Client: The target is small ribosomal subunit protein bS6 from Trichlorobacter lovleyi.

Target sequence: MRKYETIFILQPDLAEDDVKSVTDKVQDVVASLKGDFHRLDDWGTRKLAYAIRKFPRGRYYYLRFDGGAQLVAELERRLRLDEKVLRFLSVNITDEPEKKVAERKPVIEAAEAPEAAEAAAE

Starting minibinder sequence: NEEEKFFKEIIMEYIREIIDYLEQGKYKEARQAALEALVNLNGEEIKPFYSDLAKVKDAVDSGGDIEALKEVLKYLEEN

Consultant: All structures and outcomes here are computed predictions, not laboratory measurements.

Client: The first variant puts glutamate in place of Val39 and glutamine in place of Asn40. The valine sits against the target's Ile7, Ile9, Tyr60, Arg87, Phe88 and Leu89; the asparagine has backbone hydrogen bonds to Tyr50 and Arg87. How does binding compare with the start?

Consultant: It is predicted to be far worse, with no reliable pose. Burying a charge in a largely hydrophobic patch is the likely cause, though the replacements aren't separated.

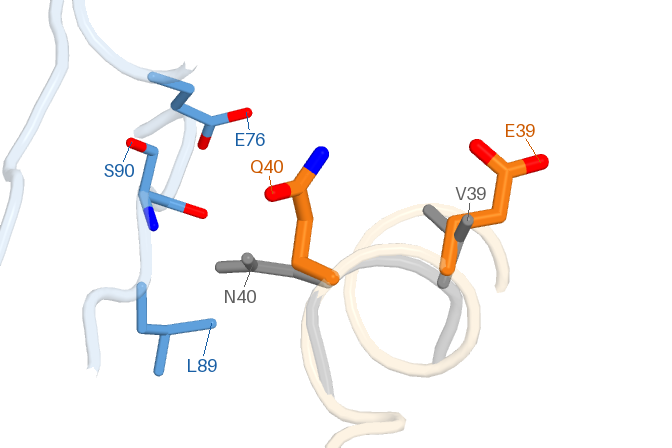
Glutamate in place of Val39 and glutamine in place of Asn40, with the old binder overlaid on the new pose, old side chains gray, new ones orange and target Glu76, Leu89 and Ser90 blue. In every panel, a dashed line is a polar contact in that particular model; the text follows the consensus of the predictions, so the two can differ.

Client: Binder Glu36 touches target Trp43, Arg46 and Tyr60, forming a salt bridge with the arginine. Tell me plainly whether phenylalanine in its place helps or harms.

Consultant: Neither, really, in the prediction. The ring touches the same residues, so nonpolar contact may make up for the lost salt bridge.

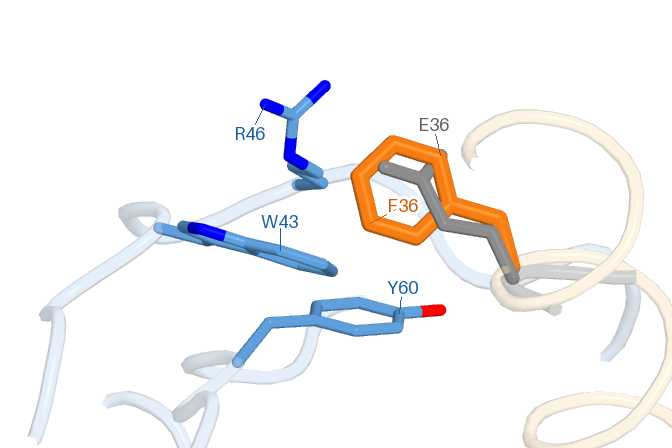
Phenylalanine in place of Glu36, with target Trp43, Arg46 and Tyr60 and the old binder overlaid on the new pose.

Client: Take methionine in place of Tyr14, which touches target Ala49, with isoleucine in place of Val39 and methionine in place of Asn40. Does recognition improve?

Consultant: No, predicted recognition is about the same, so the start remains the running best. Met14 still touches target Ala49, Ile39 loses target Tyr60, and Met40 lies against target Leu48, Tyr50 and Ile52. Gains and losses may cancel.

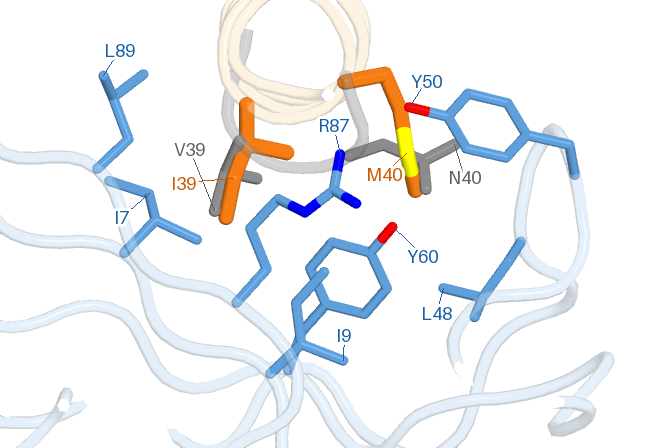
Isoleucine in place of Val39 and methionine in place of Asn40, with target Ile7, Leu48, Tyr50 and Tyr60.

Client: How does binding compare with methionine in place of Glu36 and tyrosine in place of Asp61, which lies against the target's similarly charged Glu96?

Consultant: It is predicted to be far better, making this the running best. Met36 keeps contact with target Trp43, Arg46 and Tyr60. Tyr61 hydrogen-bonds to target Glu5 and rests on Val91, Ile93 and Glu96. Less repulsion and better packing probably contribute, but neither replacement can take sole credit.

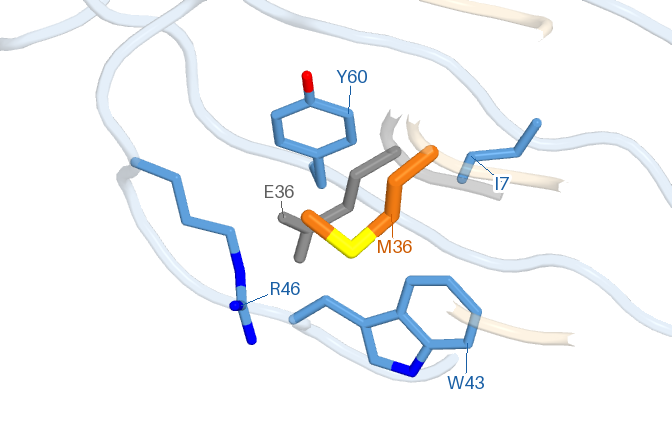
Methionine in place of Glu36, with target Ile7, Trp43, Arg46 and Tyr60.

Client: Gly43, in a binder loop, only grazes target Arg87. Does glutamine in its place help or harm?

Consultant: It harms predicted binding, despite hydrogen-bonding to target Tyr50 and Arg87. Those contacts don't explain the loss; perhaps the loop needs glycine's backbone freedom.

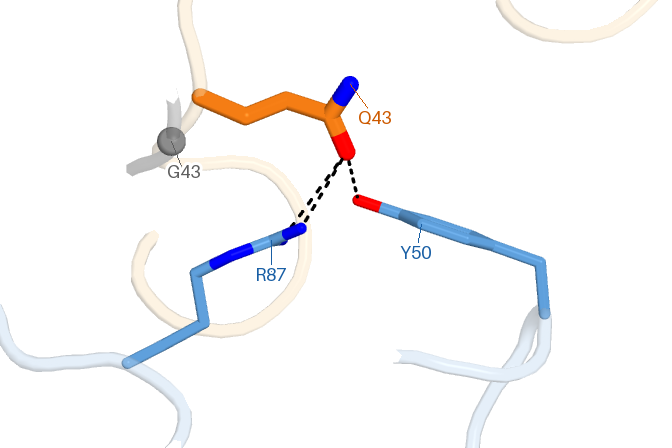
Glutamine in place of Gly43, with target Tyr50 and Arg87.

Client: Does serine in place of Met36, which covers target Trp43, Arg46 and Tyr60, improve recognition?

Consultant: No, predicted recognition worsens greatly. Serine hydrogen-bonds to target Arg46 but seems too short to cover the surface that glutamate, phenylalanine and methionine all reach.

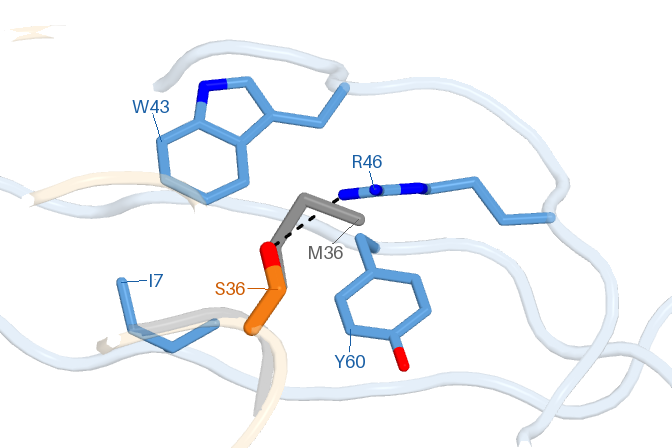
Serine in place of Met36, with target Trp43, Arg46 and Tyr60.

Client: Next come asparagine in place of Ala37, glutamine in place of Asn40 and threonine in place of Asn42. Ala37 has no lasting contact, Asn40 touches target Leu48 besides its backbone bonds, and Asn42 hydrogen-bonds to target Phe88's backbone. How does binding compare?

Consultant: It is predicted to be slightly better, and all three carry forward. Gln40 adds hydrogen bonds to target Tyr60 and the Ala49 backbone, Thr42 meets target Leu89, and Asn37 makes no steady contact. Glutamine's longer reach may help, though its effect isn't isolated.

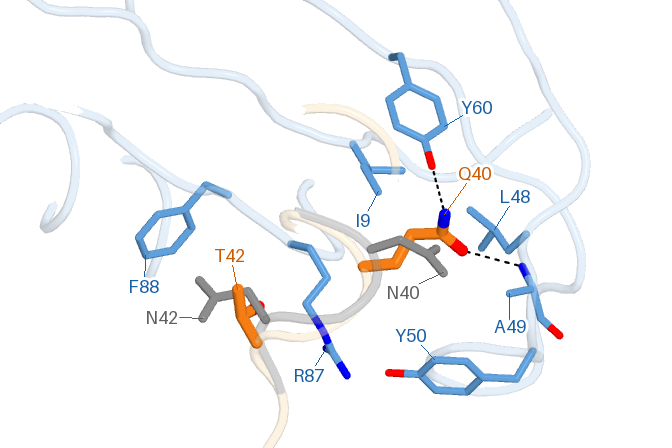
Glutamine in place of Asn40 and threonine in place of Asn42, with target Leu48, Ala49, Tyr60 and Phe88.

Client: Consider serine in place of Phe7, threonine in place of Val39 and glutamate in place of Ser62. Phe7 leans on target Tyr50, Val39 fills the hydrophobic patch, and Ser62 brushes target Pro97. Help or harm?

Consultant: Substantial predicted harm, and the pose moves. Ser7 loses target Tyr50, Thr39 loses target Tyr60, and Glu62 bonds backbone to backbone with target Pro106. Making hydrophobic contact positions polar is a plausible cause.

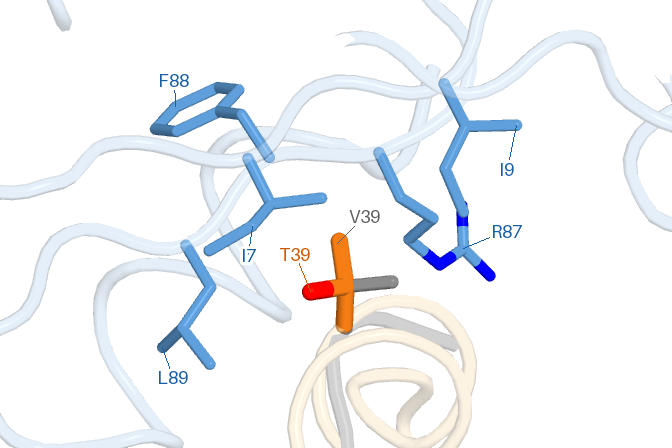
Threonine in place of Val39, with target Ile7, Ile9 and Leu89 and the old binder overlaid on the new pose.

Client: Does tyrosine in place of Gln40, which contacts target Leu48, Ala49, Tyr50 and Tyr60, improve recognition?

Consultant: No, modelled recognition worsens. The ring spreads over the target loop as far as Ile52, but the hydrogen bond to target Tyr60 disappears. That loss, or the ring's bulk, may outweigh the added contact.

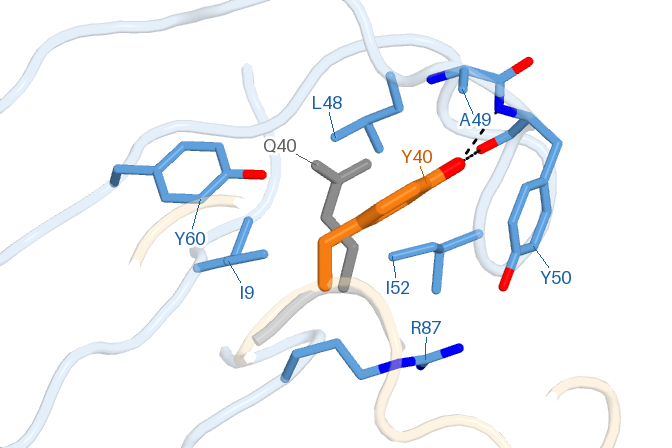
Tyrosine in place of Gln40, with target Leu48, Tyr50, Ile52 and Tyr60.

Client: Now glutamate in place of both Lys28 and Gln40, with aspartate in place of Thr42. Lys28 skims target Val101 and Glu103, Gln40 links that same loop to target Tyr60, and Thr42 touches target Leu89. How does this compare with the running best?

Consultant: It is predicted to bind worse. Glu28 gains a salt bridge to target Arg104, Glu40 keeps glutamine's contacts, and Asp42 trades target Leu89 for Arg87. The cost of stripping water from the new charges may be responsible.

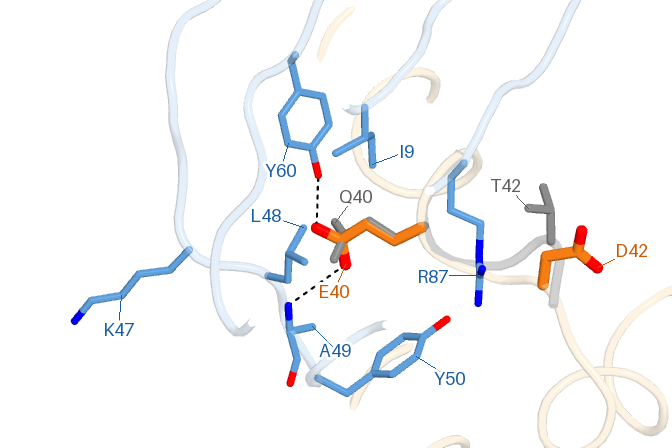
Glutamate in place of Gln40 and aspartate in place of Thr42, with target Ala49, Tyr50, Tyr60 and Arg87.

Client: Binder Arg31 forms salt bridges with target Glu5 and Glu96. Does tyrosine in its place help or harm, alongside glutamate in place of Val39 and methionine in place of Thr42?

Consultant: It harms predicted binding severely, leaving no trustworthy pose. Both variants with Glu39 end this way, which suggests a buried charge is at fault, although losing the salt bridges could also matter.

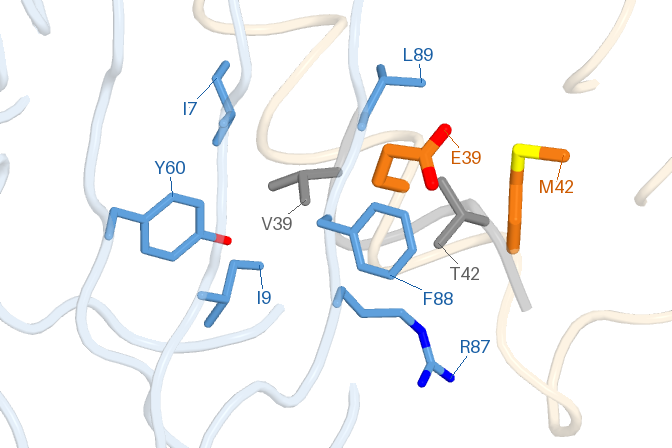
Glutamate in place of Val39 and methionine in place of Thr42, with target Ile7, Ile9, Arg87 and Leu89.

Client: What about valine in place of Phe7, phenylalanine in place of Tyr27 and tyrosine in place of Met36? On the target, the old residues respectively contact Tyr50, Glu96 and Val101, and the Trp43 surface. Does recognition improve?

Consultant: No, it is predicted to be far worse, with a shifted pose. Val7 and Phe27 hold no steady contact, while Tyr36 loses target Trp43 and reaches Ile108. Any of these losses could contribute.

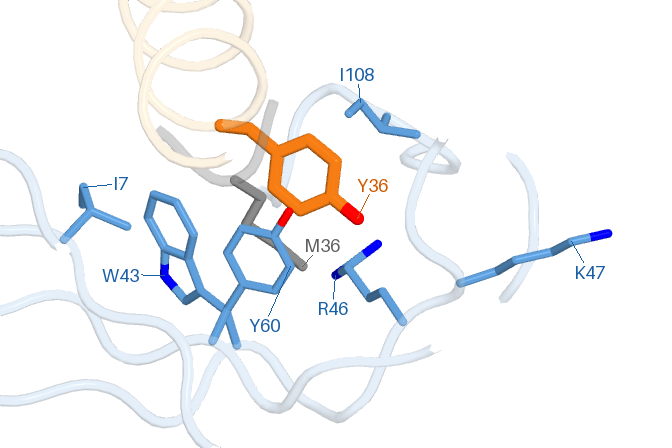
Tyrosine in place of Met36, with target Trp43, Arg46, Tyr60 and Ile108.

Client: Binder Tyr61 bonds to target Glu5 and covers Val91, Ile93 and Glu96. With alanine in its place, how does binding compare?

Consultant: It is computed to be worse. Alanine hardly reaches the target. Since it is also uncharged, tyrosine apparently offers more than just removal of the original aspartate's charge.

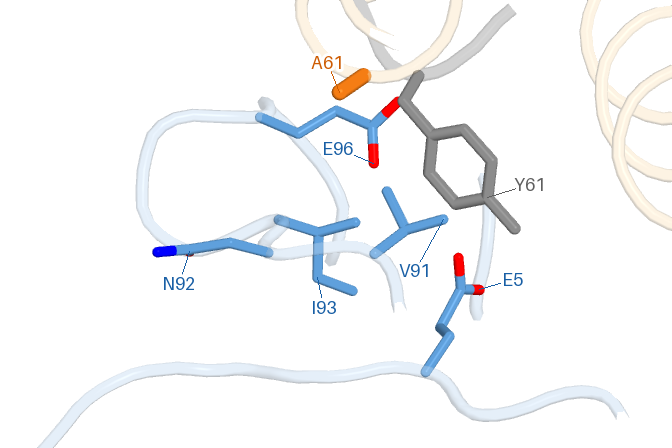
Alanine in place of Tyr61, with target Glu5, Val91, Ile93 and Glu96.

Client: Tell me plainly whether isoleucine in place of Tyr14, which touches target Ala49 from the first helix, helps or harms.

Consultant: It helps slightly in the prediction and becomes the running best. Ile14 has no persistent target contact, while binder Ile10 switches from target Ala49 to Tyr50. Any benefit is probably indirect.

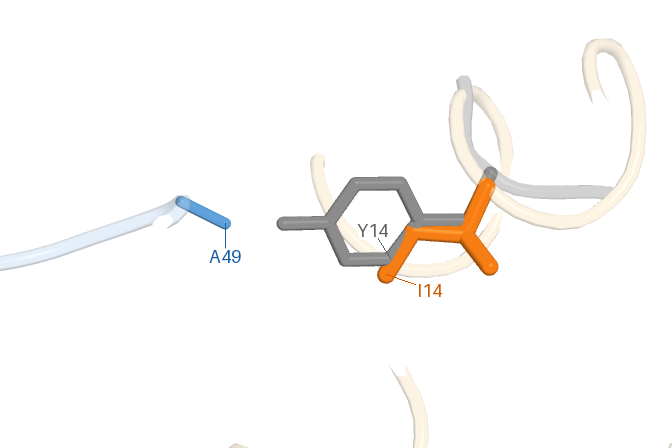
Isoleucine in place of Tyr14, with target Ala49.

Client: Take lysine in place of Gln32, which touches target Trp43, plus isoleucine in place of Val39 and glutamate in place of Gln40. Does recognition improve?

Consultant: No, predicted recognition worsens sharply. Lys32 keeps its contact but brings positive charge near target Arg46; Ile39 and Glu40 largely preserve their predecessors' contacts. Because Ile39 appears earlier in a comparable variant, the new charges are likelier culprits.

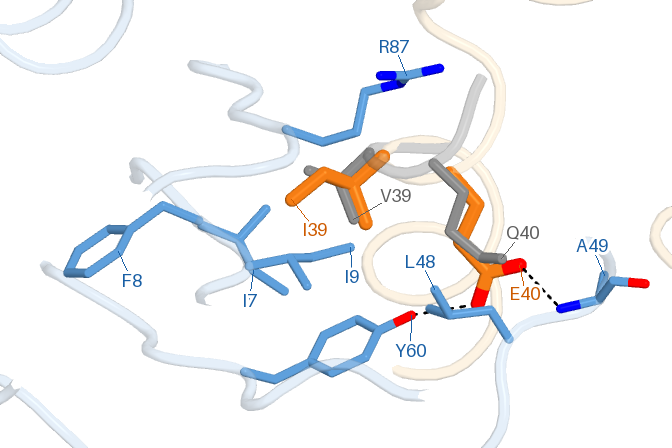
Isoleucine in place of Val39 and glutamate in place of Gln40, with target Ile7, Ile9, Leu48 and Tyr60.

Client: Which design is best overall?

Consultant: The one carrying Ile14, Met36, Asn37, Gln40, Thr42 and Tyr61, which is predicted to bind far better than the start.

Its sequence: NEEEKFFKEIIMEIIREIIDYLEQGKYKEARQAALMNLVQLTGEEIKPFYSDLAKVKDAVYSGGDIEALKEVLKYLEEN

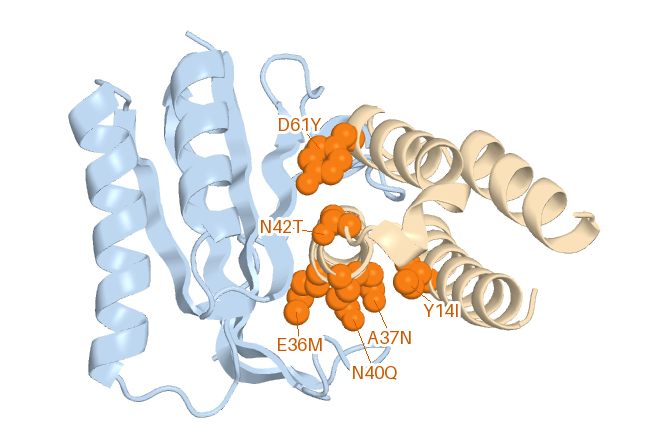
The final complex, with the target pale blue, the binder pale orange and side chains that differ from the start as orange spheres.

Client: What does this target want from a binder?

Consultant: The predictions favor hydrophobic coverage of its strands. In the binder's second helix, that means compact, nonpolar Val39 against target Ile7, Ile9 and Leu89, and a long side chain such as Met36 across target Trp43, Arg46 and Tyr60. In the third helix, Tyr61 combines packing with a hydrogen bond to target Glu5.

Around these, the favored design has neutral Gln40 bonding to target Ala49 and Tyr60, Arg31 pairing with target Glu5 and Glu96, and Phe6, Phe7 and Ile10 against target Tyr50, though no variant isolates the arginine or that cluster.

The predictions argue against very small residues at binder positions 36 and 61, tyrosine at 40 and glutamine at 43. Combined replacements also caution against polar or charged residues at 39, glutamate at 40, and like charges beside target Arg46 or Glu96.